The starting design is a 124-residue nanobody that lies across a helix and a neighbouring strand of its target, a transcription regulator AsnC/Lrp ligand binding domain-containing protein from Chloroflexota.

Target sequence: MTKKAFVLINTAEGKAREVSDSIKQRNGVVSAHTVTGPYDVIAVVEAEDFTEMGNIVTAKIAHISGVDRWTVCAEHH

Starting design: QVQLVESGGGLVQAGGSLTLSCVASGRIDSSYIMGWFRQAPGKEREFVAAIRWSDGSTNYADSVKGRFTISRDDAKNTVYLQMNSLKPEETAVYYCAALRLNLGYTQSKEDIYWGQGTQVTVSS

In silico complex, binder last:
């Protein structure tokens, strides 16, 4: 059964749209959204387990130019 | 604190094989994910492969699936990248990386440990 997480992202000034567009095209990312509030982008990711989520964050989100900080929040049931 | 040292790079002919090693000098535990990235001249650094320390599960970039294998030796704190059927476009500096996934906590690029890189050159 796949697991879902919400990755709460702060970007460099003016980079939210670029980061969101880059993220949403990557495997394991269900969607990415520019948002108002204390975060700039929220990505929804799905993975088989906790470790695959780390792979997605490390490989596909955290390395993207313009991403400053992220917080991975696993879906709570 | 984790320090990463890559080795095993070099010159190889297209179609050849090469094994990269990455030794971690700090404690690697079940929460770590280690991996390999590469950067060709004038290009952005790109993901190659990653391995979960706890159970050895792996993830690969589509471009290397079936040709590259990532593995680990827990006793030696070492991650390997076996590269087979190498292509000239895989010429790059290969970097080892480590990240501790910490759910619910804010992390930054400064939480990613990087090695210094090892050059791989694939000639025609």
């Amino acid at each position: 059964m796949t697991k879902k997480a919400f990755v709460l992202i702060n970007t460099a000034e003016g980079k939210a749209r670029e980061v969101s567009d880059s993220i949403k095209q990557r495997n394991g990312v269900v969607s990415a959204h520019t948002v108002t509030g204390p975060y700039d982008v929220i990505a929804v990711v799905e993975a088989e387990d906790f470790t695959e989520m780390g792979n997605i964050v490390t490989a596909k989100i955290a390395h993207i130019s313009g991403v400053d900080r992220w917080t991975v929040c696993a879906e709570h049931h | 604190q984790v320090q990463l040292v890559e080795s095993g790079g070099g010159l190889v002919q297209a179609g050849g094989s090469l094994t990269l090693s990455c030794v971690a000098s700090g404690r690697i535990d079940s929460s770590y994910i280690m991996g390999w990235f590469r950067q060709a001249p004038g290009k952005e650094r790109e993901f190659v492969a990653a391995i979960r320390w706890s159970d050895g599960s792996t993830n690969y970039a589509d471009s290397v699936k079936g040709r590259f294998t990532i593995s680990r030796d827990d006793a030696k704190n070492t991650v390997y990248l076996q590269m087979n059927s190498l292509k000239p476009e895989e010429t790059a500096v290969y970097y080892c990386a480590a990240l501790r996934l910490n759910l619910g906590y804010t992390q930054s690029k400064e939480d990613i440990y990087w090695g210094q890189g090892t050059q791989v050159t694939v000639s025609s």

Nothing here is measured in a lab: every structure and every effect on binding is computed. Numbering runs sequentially along each chain, without an antibody scheme.

The binder's CDR3 follows the target strand, with Gly104 and Gln107 making backbone hydrogen bonds to target Val72 and Trp70. Binder Leu99, Leu101 and Leu103 cover target Thr58, Gly54, Phe50 and Val72, while CDR1, CDR2 and the framework add contacts along the helix. Each design is built on, and compared with, the best so far, called the parent sequence. Mutations are always in the binder.

Design 1 is p.Ser57Asn + p.Gln107Asn. Ser57 grazes target Thr51, and Gln107 rests on target Trp70. Basically, the pair pushes predicted binding downward. Asn57 hydrogen-bonds to Thr51 and Asn107 keeps the Trp70 contacts, but binder Lys109 leaves target His63. The shorter amide may cover the tryptophan less well, though neither mutation is tested alone.

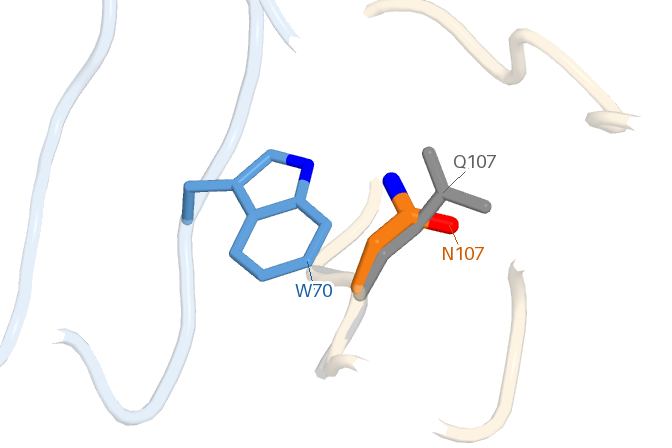
Position 107 in p.Gln107Asn, with the old side chain gray, the new one orange and target Trp70 blue. These views use one predicted model apiece and draw its polar contacts as dashes; a bond that most other predictions lack is treated as absent in the text.

Design 2 is p.Ile33Thr + p.Leu99Ile + p.Arg100Pro. Ile33 in CDR1 touches target Thr51 and Gly54, Leu99 touches target Thr58, and Arg100 has no lasting partner. What follows for modelled binding is enhancement, and all three are carried forward. Ile99 stays on Thr58, Thr33 brushes it, and Pro100 just reaches target Trp70. Binder Leu101 trades target Phe50 for Val57, binder Lys109 pairs its backbone with target Asp68, and binder Phe37 leaves the helix. Proline and a β-branched neighbour may stiffen CDR3 in a useful shape, but the credit belongs to the set.

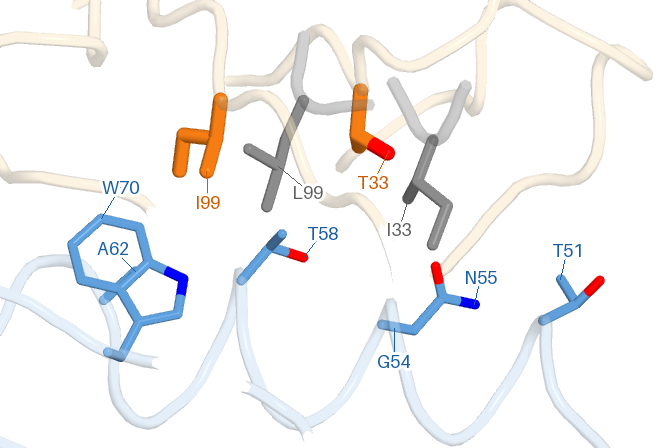
The sites of p.Ile33Thr and p.Leu99Ile, near target Thr51, Gly54, Thr58 and Trp70.

Design 3 is p.Thr33Ala + p.Ser57Pro + p.Ser108Ala. Thr33 and Ser57 lightly touch target Thr58 and Thr51, while Ser108 hydrogen-bonds to the backbone of target Asp68. This mutant is expected to bind less avidly than the parent sequence. Ala33, Pro57 and Ala108 settle against target Thr58, Thr51 and Arg69, respectively. Each mutation removes a hydroxyl, and the new packing may not repay the hydrogen bond lost at 108.

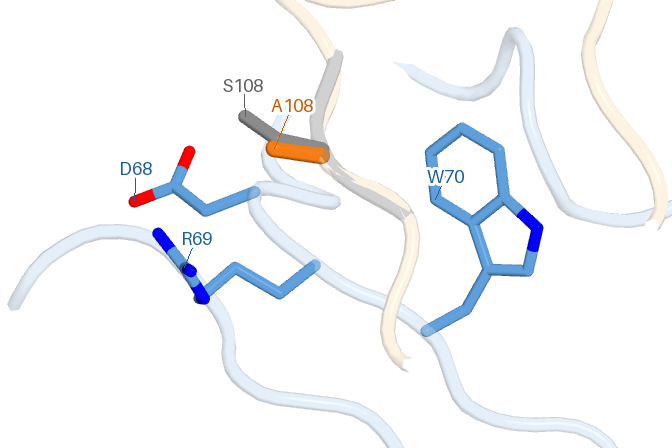
The site of p.Ser108Ala, beside target Asp68, Arg69 and Trp70.

Design 4 is p.Lys109Met. Lys109 meets target Asp68 through packing, a backbone hydrogen bond and a salt bridge. In this variant, predicted recognition of the target is far poorer. Met109 retains everything but the salt bridge. Since methionine is similarly long but neutral, the missing charge is the likely cause.

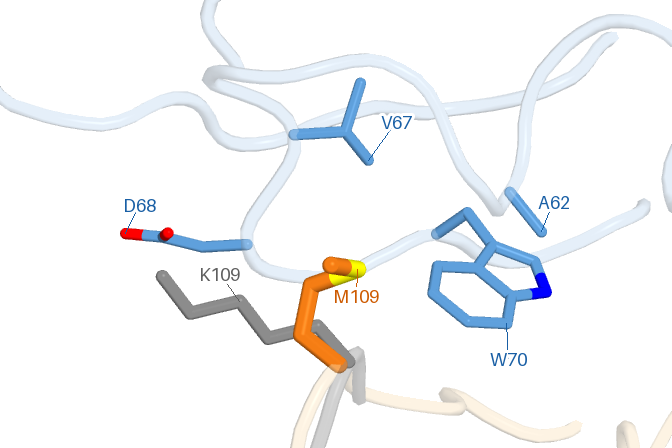
The site of p.Lys109Met, with target Ala62, Val67, Asp68 and Trp70.

Design 5, p.Leu103Arg, replaces a leucine lying on target Phe50, Val72 and Ala74. Set against the parent sequence, it is predicted to underperform. Arg103 holds only Phe50, suggesting that a long, charged side chain fits this nonpolar patch poorly.

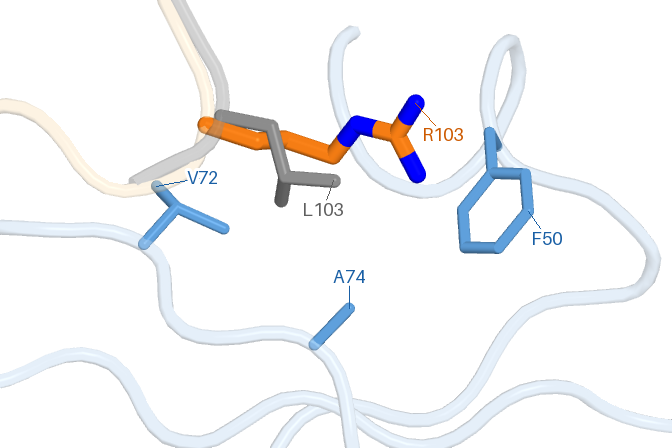
The site of p.Leu103Arg, facing target Phe50, Val72 and Ala74.

Design 6 is p.Leu101Met + p.Leu103Asp. Leu101 sits on target Gly54 and Val57, and Leu103 on the patch just described. In short, these mutations push computed binding sharply downward. Met101 keeps both partners, but Asp103 only skims target Val72, and binder Ile99 loses target Thr58. Aspartate is the likelier culprit, because a carboxylate is costly to strip of water against a nonpolar surface.

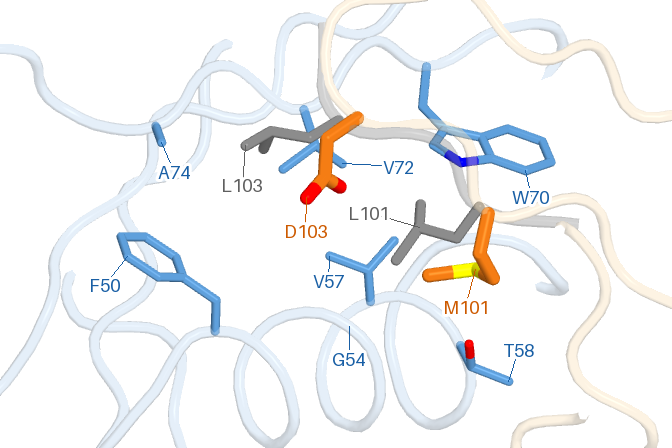
The sites of p.Leu101Met + p.Leu103Asp, with target Phe50, Gly54, Val57, Val72 and Ala74.

Design 7 is p.Ile99Leu + p.Asn102Arg + p.Gln107Tyr. Ile99 contacts target Thr58, Asn102 has no regular contact, and Gln107 lies on target Trp70. The predicted consequence for binding is impairment. Leu99 and Tyr107 keep those partners, and Arg102 finds none. Binder Lys109 gains a hydrogen bond to the backbone of target Ile64 but loses its packing and salt bridge with target Asp68, while binder Trp114 leaves target His63. These indirect losses may explain the result, though they cannot be traced to one mutation.

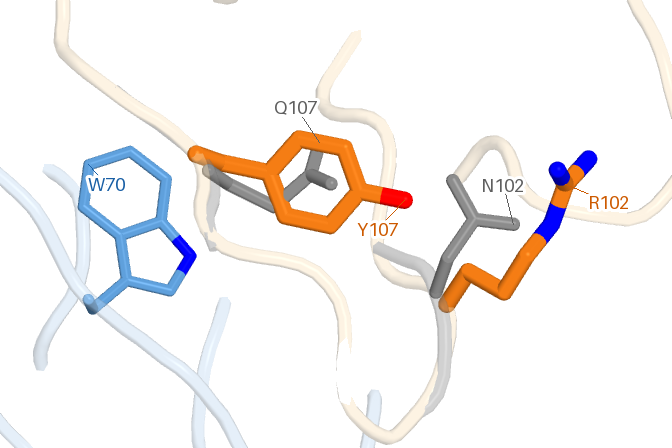
The sites of p.Gln107Tyr and p.Asn102Arg, with target Trp70.

Design 8 is p.Tyr105Phe. Tyr105 makes only glancing contact with target Trp70, Thr71 and Val72. The mutant is expected to bind about as well as the parent sequence, which is retained. Phe105 makes the same faint contacts, so the hydroxyl appears to contribute little.

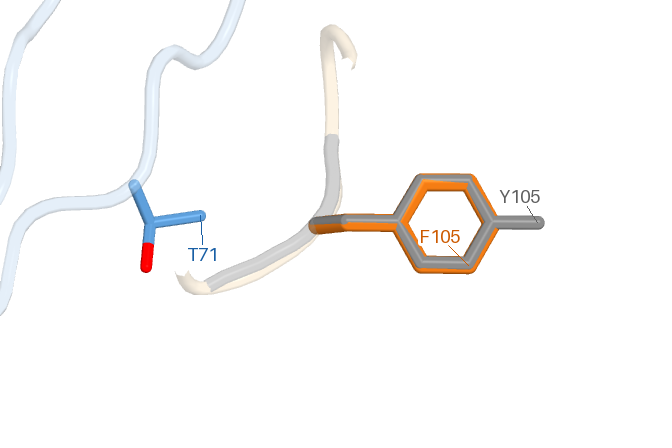
The site of p.Tyr105Phe, near target Thr71.

Design 9 is p.Ile99Met + p.Leu103Lys. Ile99 rests on target Thr58, and Leu103 on target Phe50, Val72 and Ala74. Modelled recognition in this variant is much poorer. Met99 stays on Thr58, but Lys103 has no stable partner and the binder shifts position. Binder Leu101 loses target Val57, and binder Gly104 loses its backbone bond to Val72. As with arginine and aspartate, a charge at 103 probably disrupts the nonpolar fit, although Met99 may contribute.

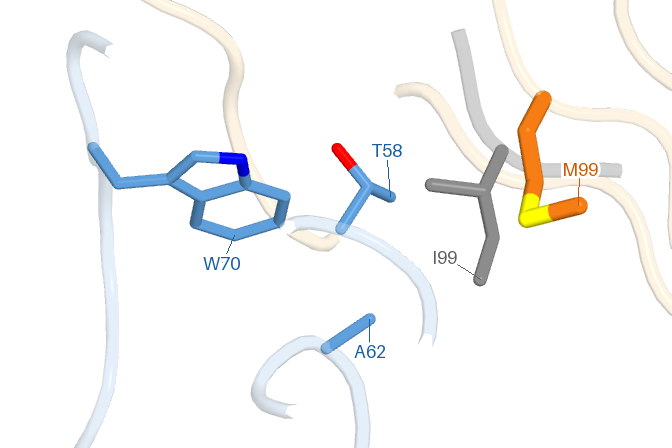
The site of p.Ile99Met, with target Thr58, Ala62 and Trp70.

Design 10 is p.Asn59Thr + p.Thr106His + p.Gln107His. Asn59 touches target Asn55, Thr106 leans on target Arg69 and hydrogen-bonds to target Thr71, and Gln107 covers target Trp70. In the prediction, this set falls far short of the parent sequence. Thr59 adds a hydrogen bond to Asn55, and His107 keeps Trp70. His106 still bonds to Thr71 but now packs there instead of on Arg69. Such modest contact changes do not explain so large a drop.

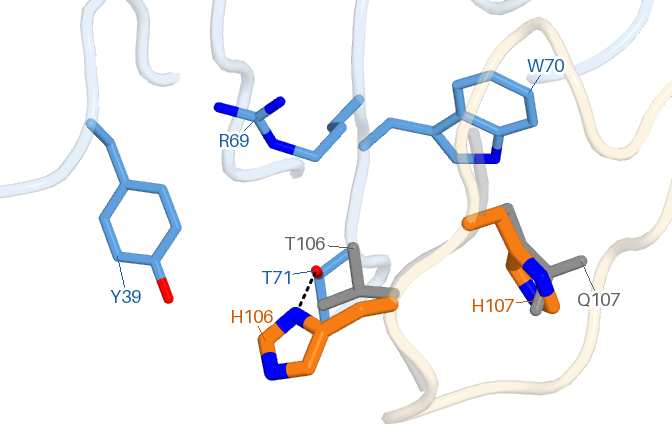
The sites of p.Thr106His and p.Gln107His, with target Tyr39, Arg69, Trp70 and Thr71.

Design 11 is p.Thr33Leu + p.Gly104Ser. Thr33 grazes target Thr58, and Gly104 pairs with the backbone of target Val72. Basically, the two drive predicted binding steeply downward. Leu33 brushes target Gly54 and Asn55, Ser104 keeps the backbone bond, and binder Leu101 loses target Val57. The loop may need glycine's conformational freedom, or leucine may be too bulky beside the helix.

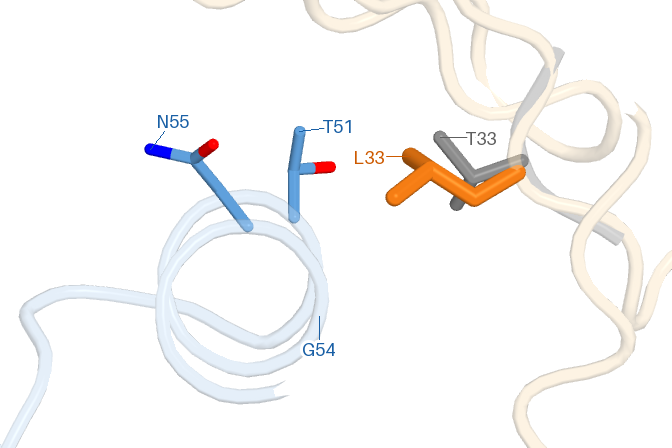
The site of p.Thr33Leu near target Thr51, Gly54 and Asn55, with the old binder laid onto the new pose.

Design 12, p.Ile99Thr, changes only the isoleucine on target Thr58. What follows for computed binding is impairment. Thr99 keeps Thr58 and hydrogen-bonds to target His63, and binder Thr33 and Asp55 gain bonds to target Thr58 and Thr51. However, binder Leu101 swaps target Val57 for Val72, and binder Leu103 loses target Phe50. The added hydrogen bonds apparently cannot offset the disturbed hydrophobic packing.

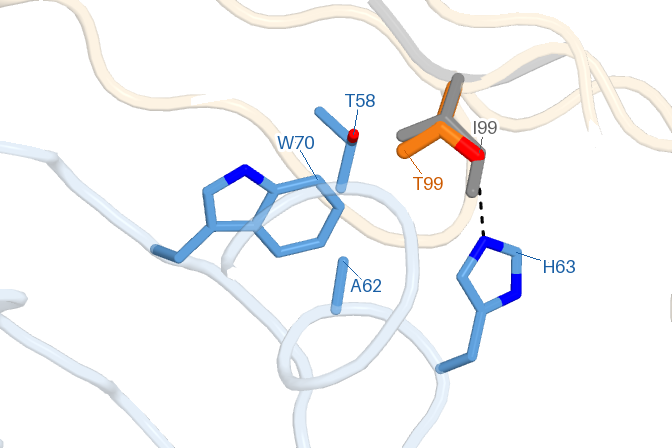
The site of p.Ile99Thr, with target Thr58, Ala62, His63 and Trp70.

Design 13 is p.Ser31Asn + p.Leu101Phe. Ser31 makes no consistent contact, and Leu101 touches target Gly54 and Val57. This mutant is expected to bind more avidly than the parent sequence, and both mutations are carried forward. Phe101 keeps those partners and adds target Met53 and Val72, spanning helix and strand. Target Gly54 has no side chain, which plausibly leaves room for the ring. Asn31 finds no partner, so phenylalanine is the likelier contributor, though this design does not isolate it.

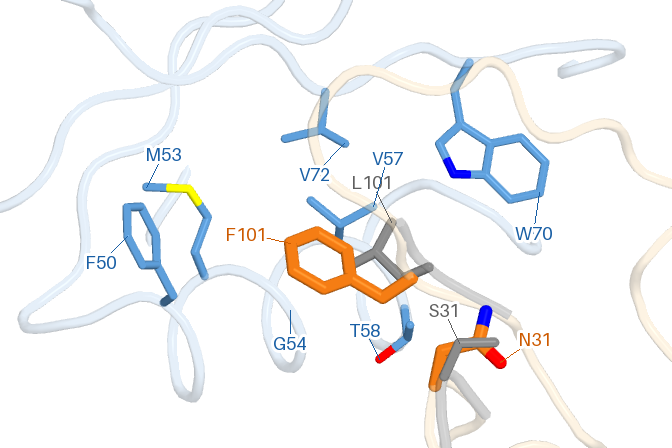
The sites of p.Leu101Phe and p.Ser31Asn, with target Phe50, Met53, Gly54, Val57 and Val72.

Design 14 is p.Ser57Thr + p.Gly104Val. Ser57 skims target Thr51, and Gly104 bonds to the backbone of target Val72. Here, predicted recognition is far poorer. Thr57 packs against Thr51, but binder Arg52 loses its hydrogen bond to that residue's backbone. Val104 gives up the Val72 bond and only brushes target Thr71. Both replacements of Gly104 accompany large losses, suggesting little tolerance for a side chain, although each comes with a second mutation.

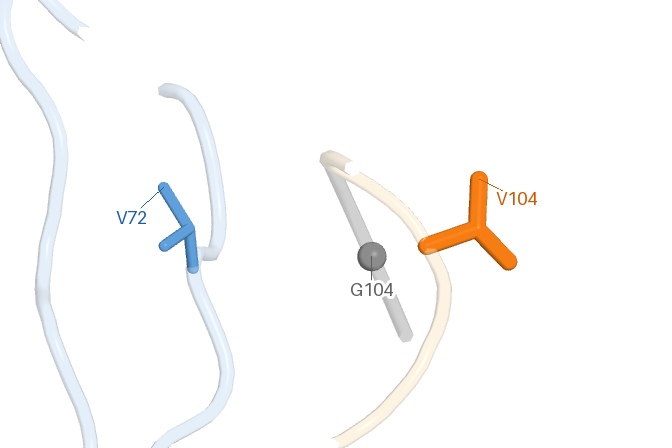
The site of p.Gly104Val, beside target Val72.

Design 15 is p.Gln107Tyr alone. Gln107 lies against target Trp70 and pairs with its backbone. Set against the parent sequence, this design is predicted to outperform it, and the mutation is kept. Tyr107 preserves both interactions, and binder Leu103 gains contact with target Ala74. An aromatic ring probably offers the tryptophan a broader surface. The same mutation appears in design 7, so that loss likely reflects its companions or the earlier parent sequence.

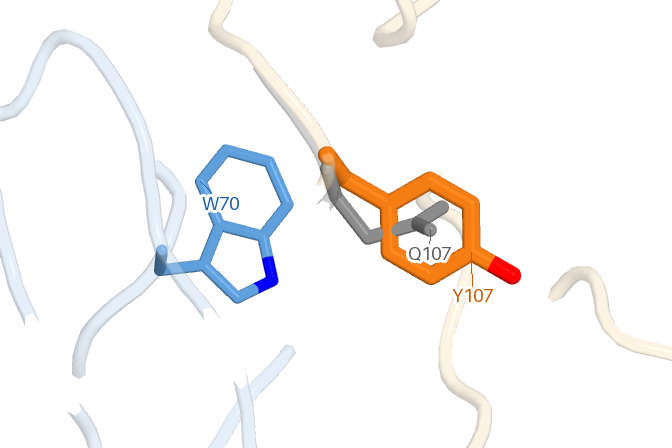
The site of p.Gln107Tyr, against target Trp70.

Design 16 is p.Phe101Leu. Phe101 now touches target Phe50, Met53, Gly54, Val57 and Val72. Put simply, the reversal pushes modelled binding far downward. Leu101 reaches only Gly54 and Val57, and binder Leu103 loses target Ala74. Because binder Asn31 is still present, this isolates the value of phenylalanine, which seems to fill a space that leucine cannot.

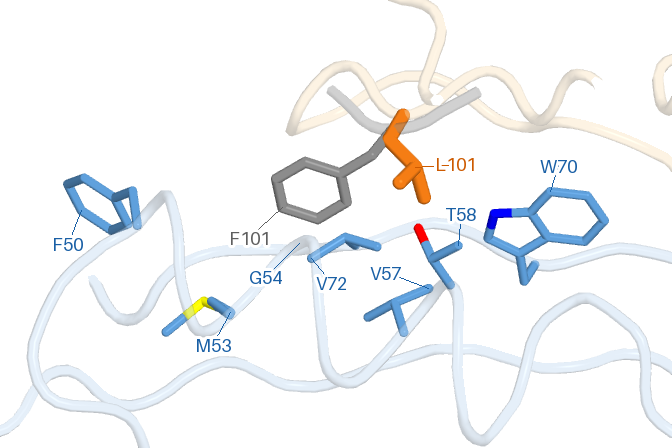
The site of p.Phe101Leu, with target Phe50, Met53, Gly54, Val57 and Val72.

Design 17 is p.Thr33Ser + p.Arg52Lys + p.Pro100Tyr. In the parent sequence, these positions rest on target Thr58, Phe50 and Trp70, respectively. The predicted consequence for binding is severe impairment. None of the new residues holds a lasting contact. Binder Phe47 and Asn59 lose target Ala59 and Asn55, binder Phe37 moves from target His63 to Thr58 and Ala59, and binder Glu44 meets target Arg26. Losing support in all three CDRs at once probably explains the drop.

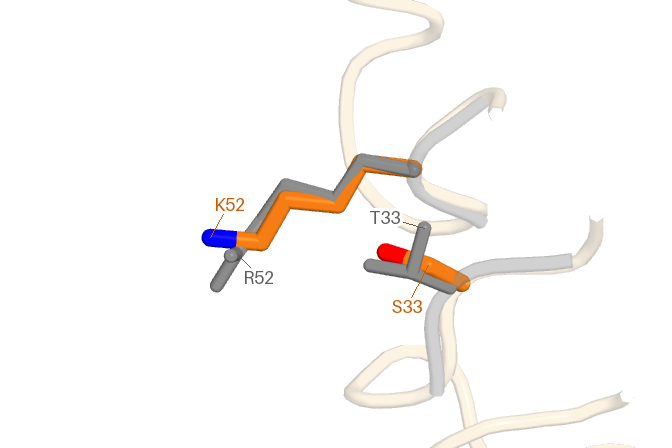
The sites of p.Arg52Lys and p.Thr33Ser, with the old binder laid onto the new pose and no target residue close enough to draw.

The best overall is design 15, which is predicted to bind far better than the start. It carries p.Ser31Asn + p.Ile33Thr + p.Leu99Ile + p.Arg100Pro + p.Leu101Phe + p.Gln107Tyr, and its interface is modelled with confidence.

Final design: QVQLVESGGGLVQAGGSLTLSCVASGRIDSNYTMGWFRQAPGKEREFVAAIRWSDGSTNYADSVKGRFTISRDDAKNTVYLQMNSLKPEETAVYYCAAIPFNLGYTYSKEDIYWGQGTQVTVSS

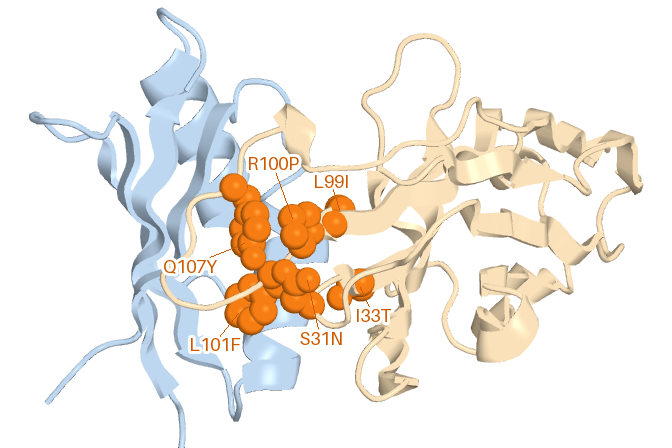
The whole final complex, with the target pale blue, the binder pale orange and side chains that differ from the start as orange spheres.

Against this target, the predictions favor a CDR3 that pairs with the strand at target Asp68, Trp70 and Val72 while filling the nonpolar surface between strand and helix. Single mutations give the clearest support: phenylalanine at binder position 101 over target Gly54 and its neighbours, leucine at 103 on target Phe50, Val72 and Ala74, tyrosine at 107 on target Trp70, and a positive lysine at 109 for target Asp68. At binder position 99, on target Thr58, isoleucine is preferred to polar threonine.

Combined mutations suggest, less firmly, keeping binder Gly104, Pro100, Thr106, Thr33 and Arg52, whereas position 105 accepts tyrosine or phenylalanine. The predictions disfavor a charge at 103, a neutral residue at 109, a smaller side chain at 101, probably any side chain at 104, and new hydrogen bonds bought at the expense of hydrophobic packing.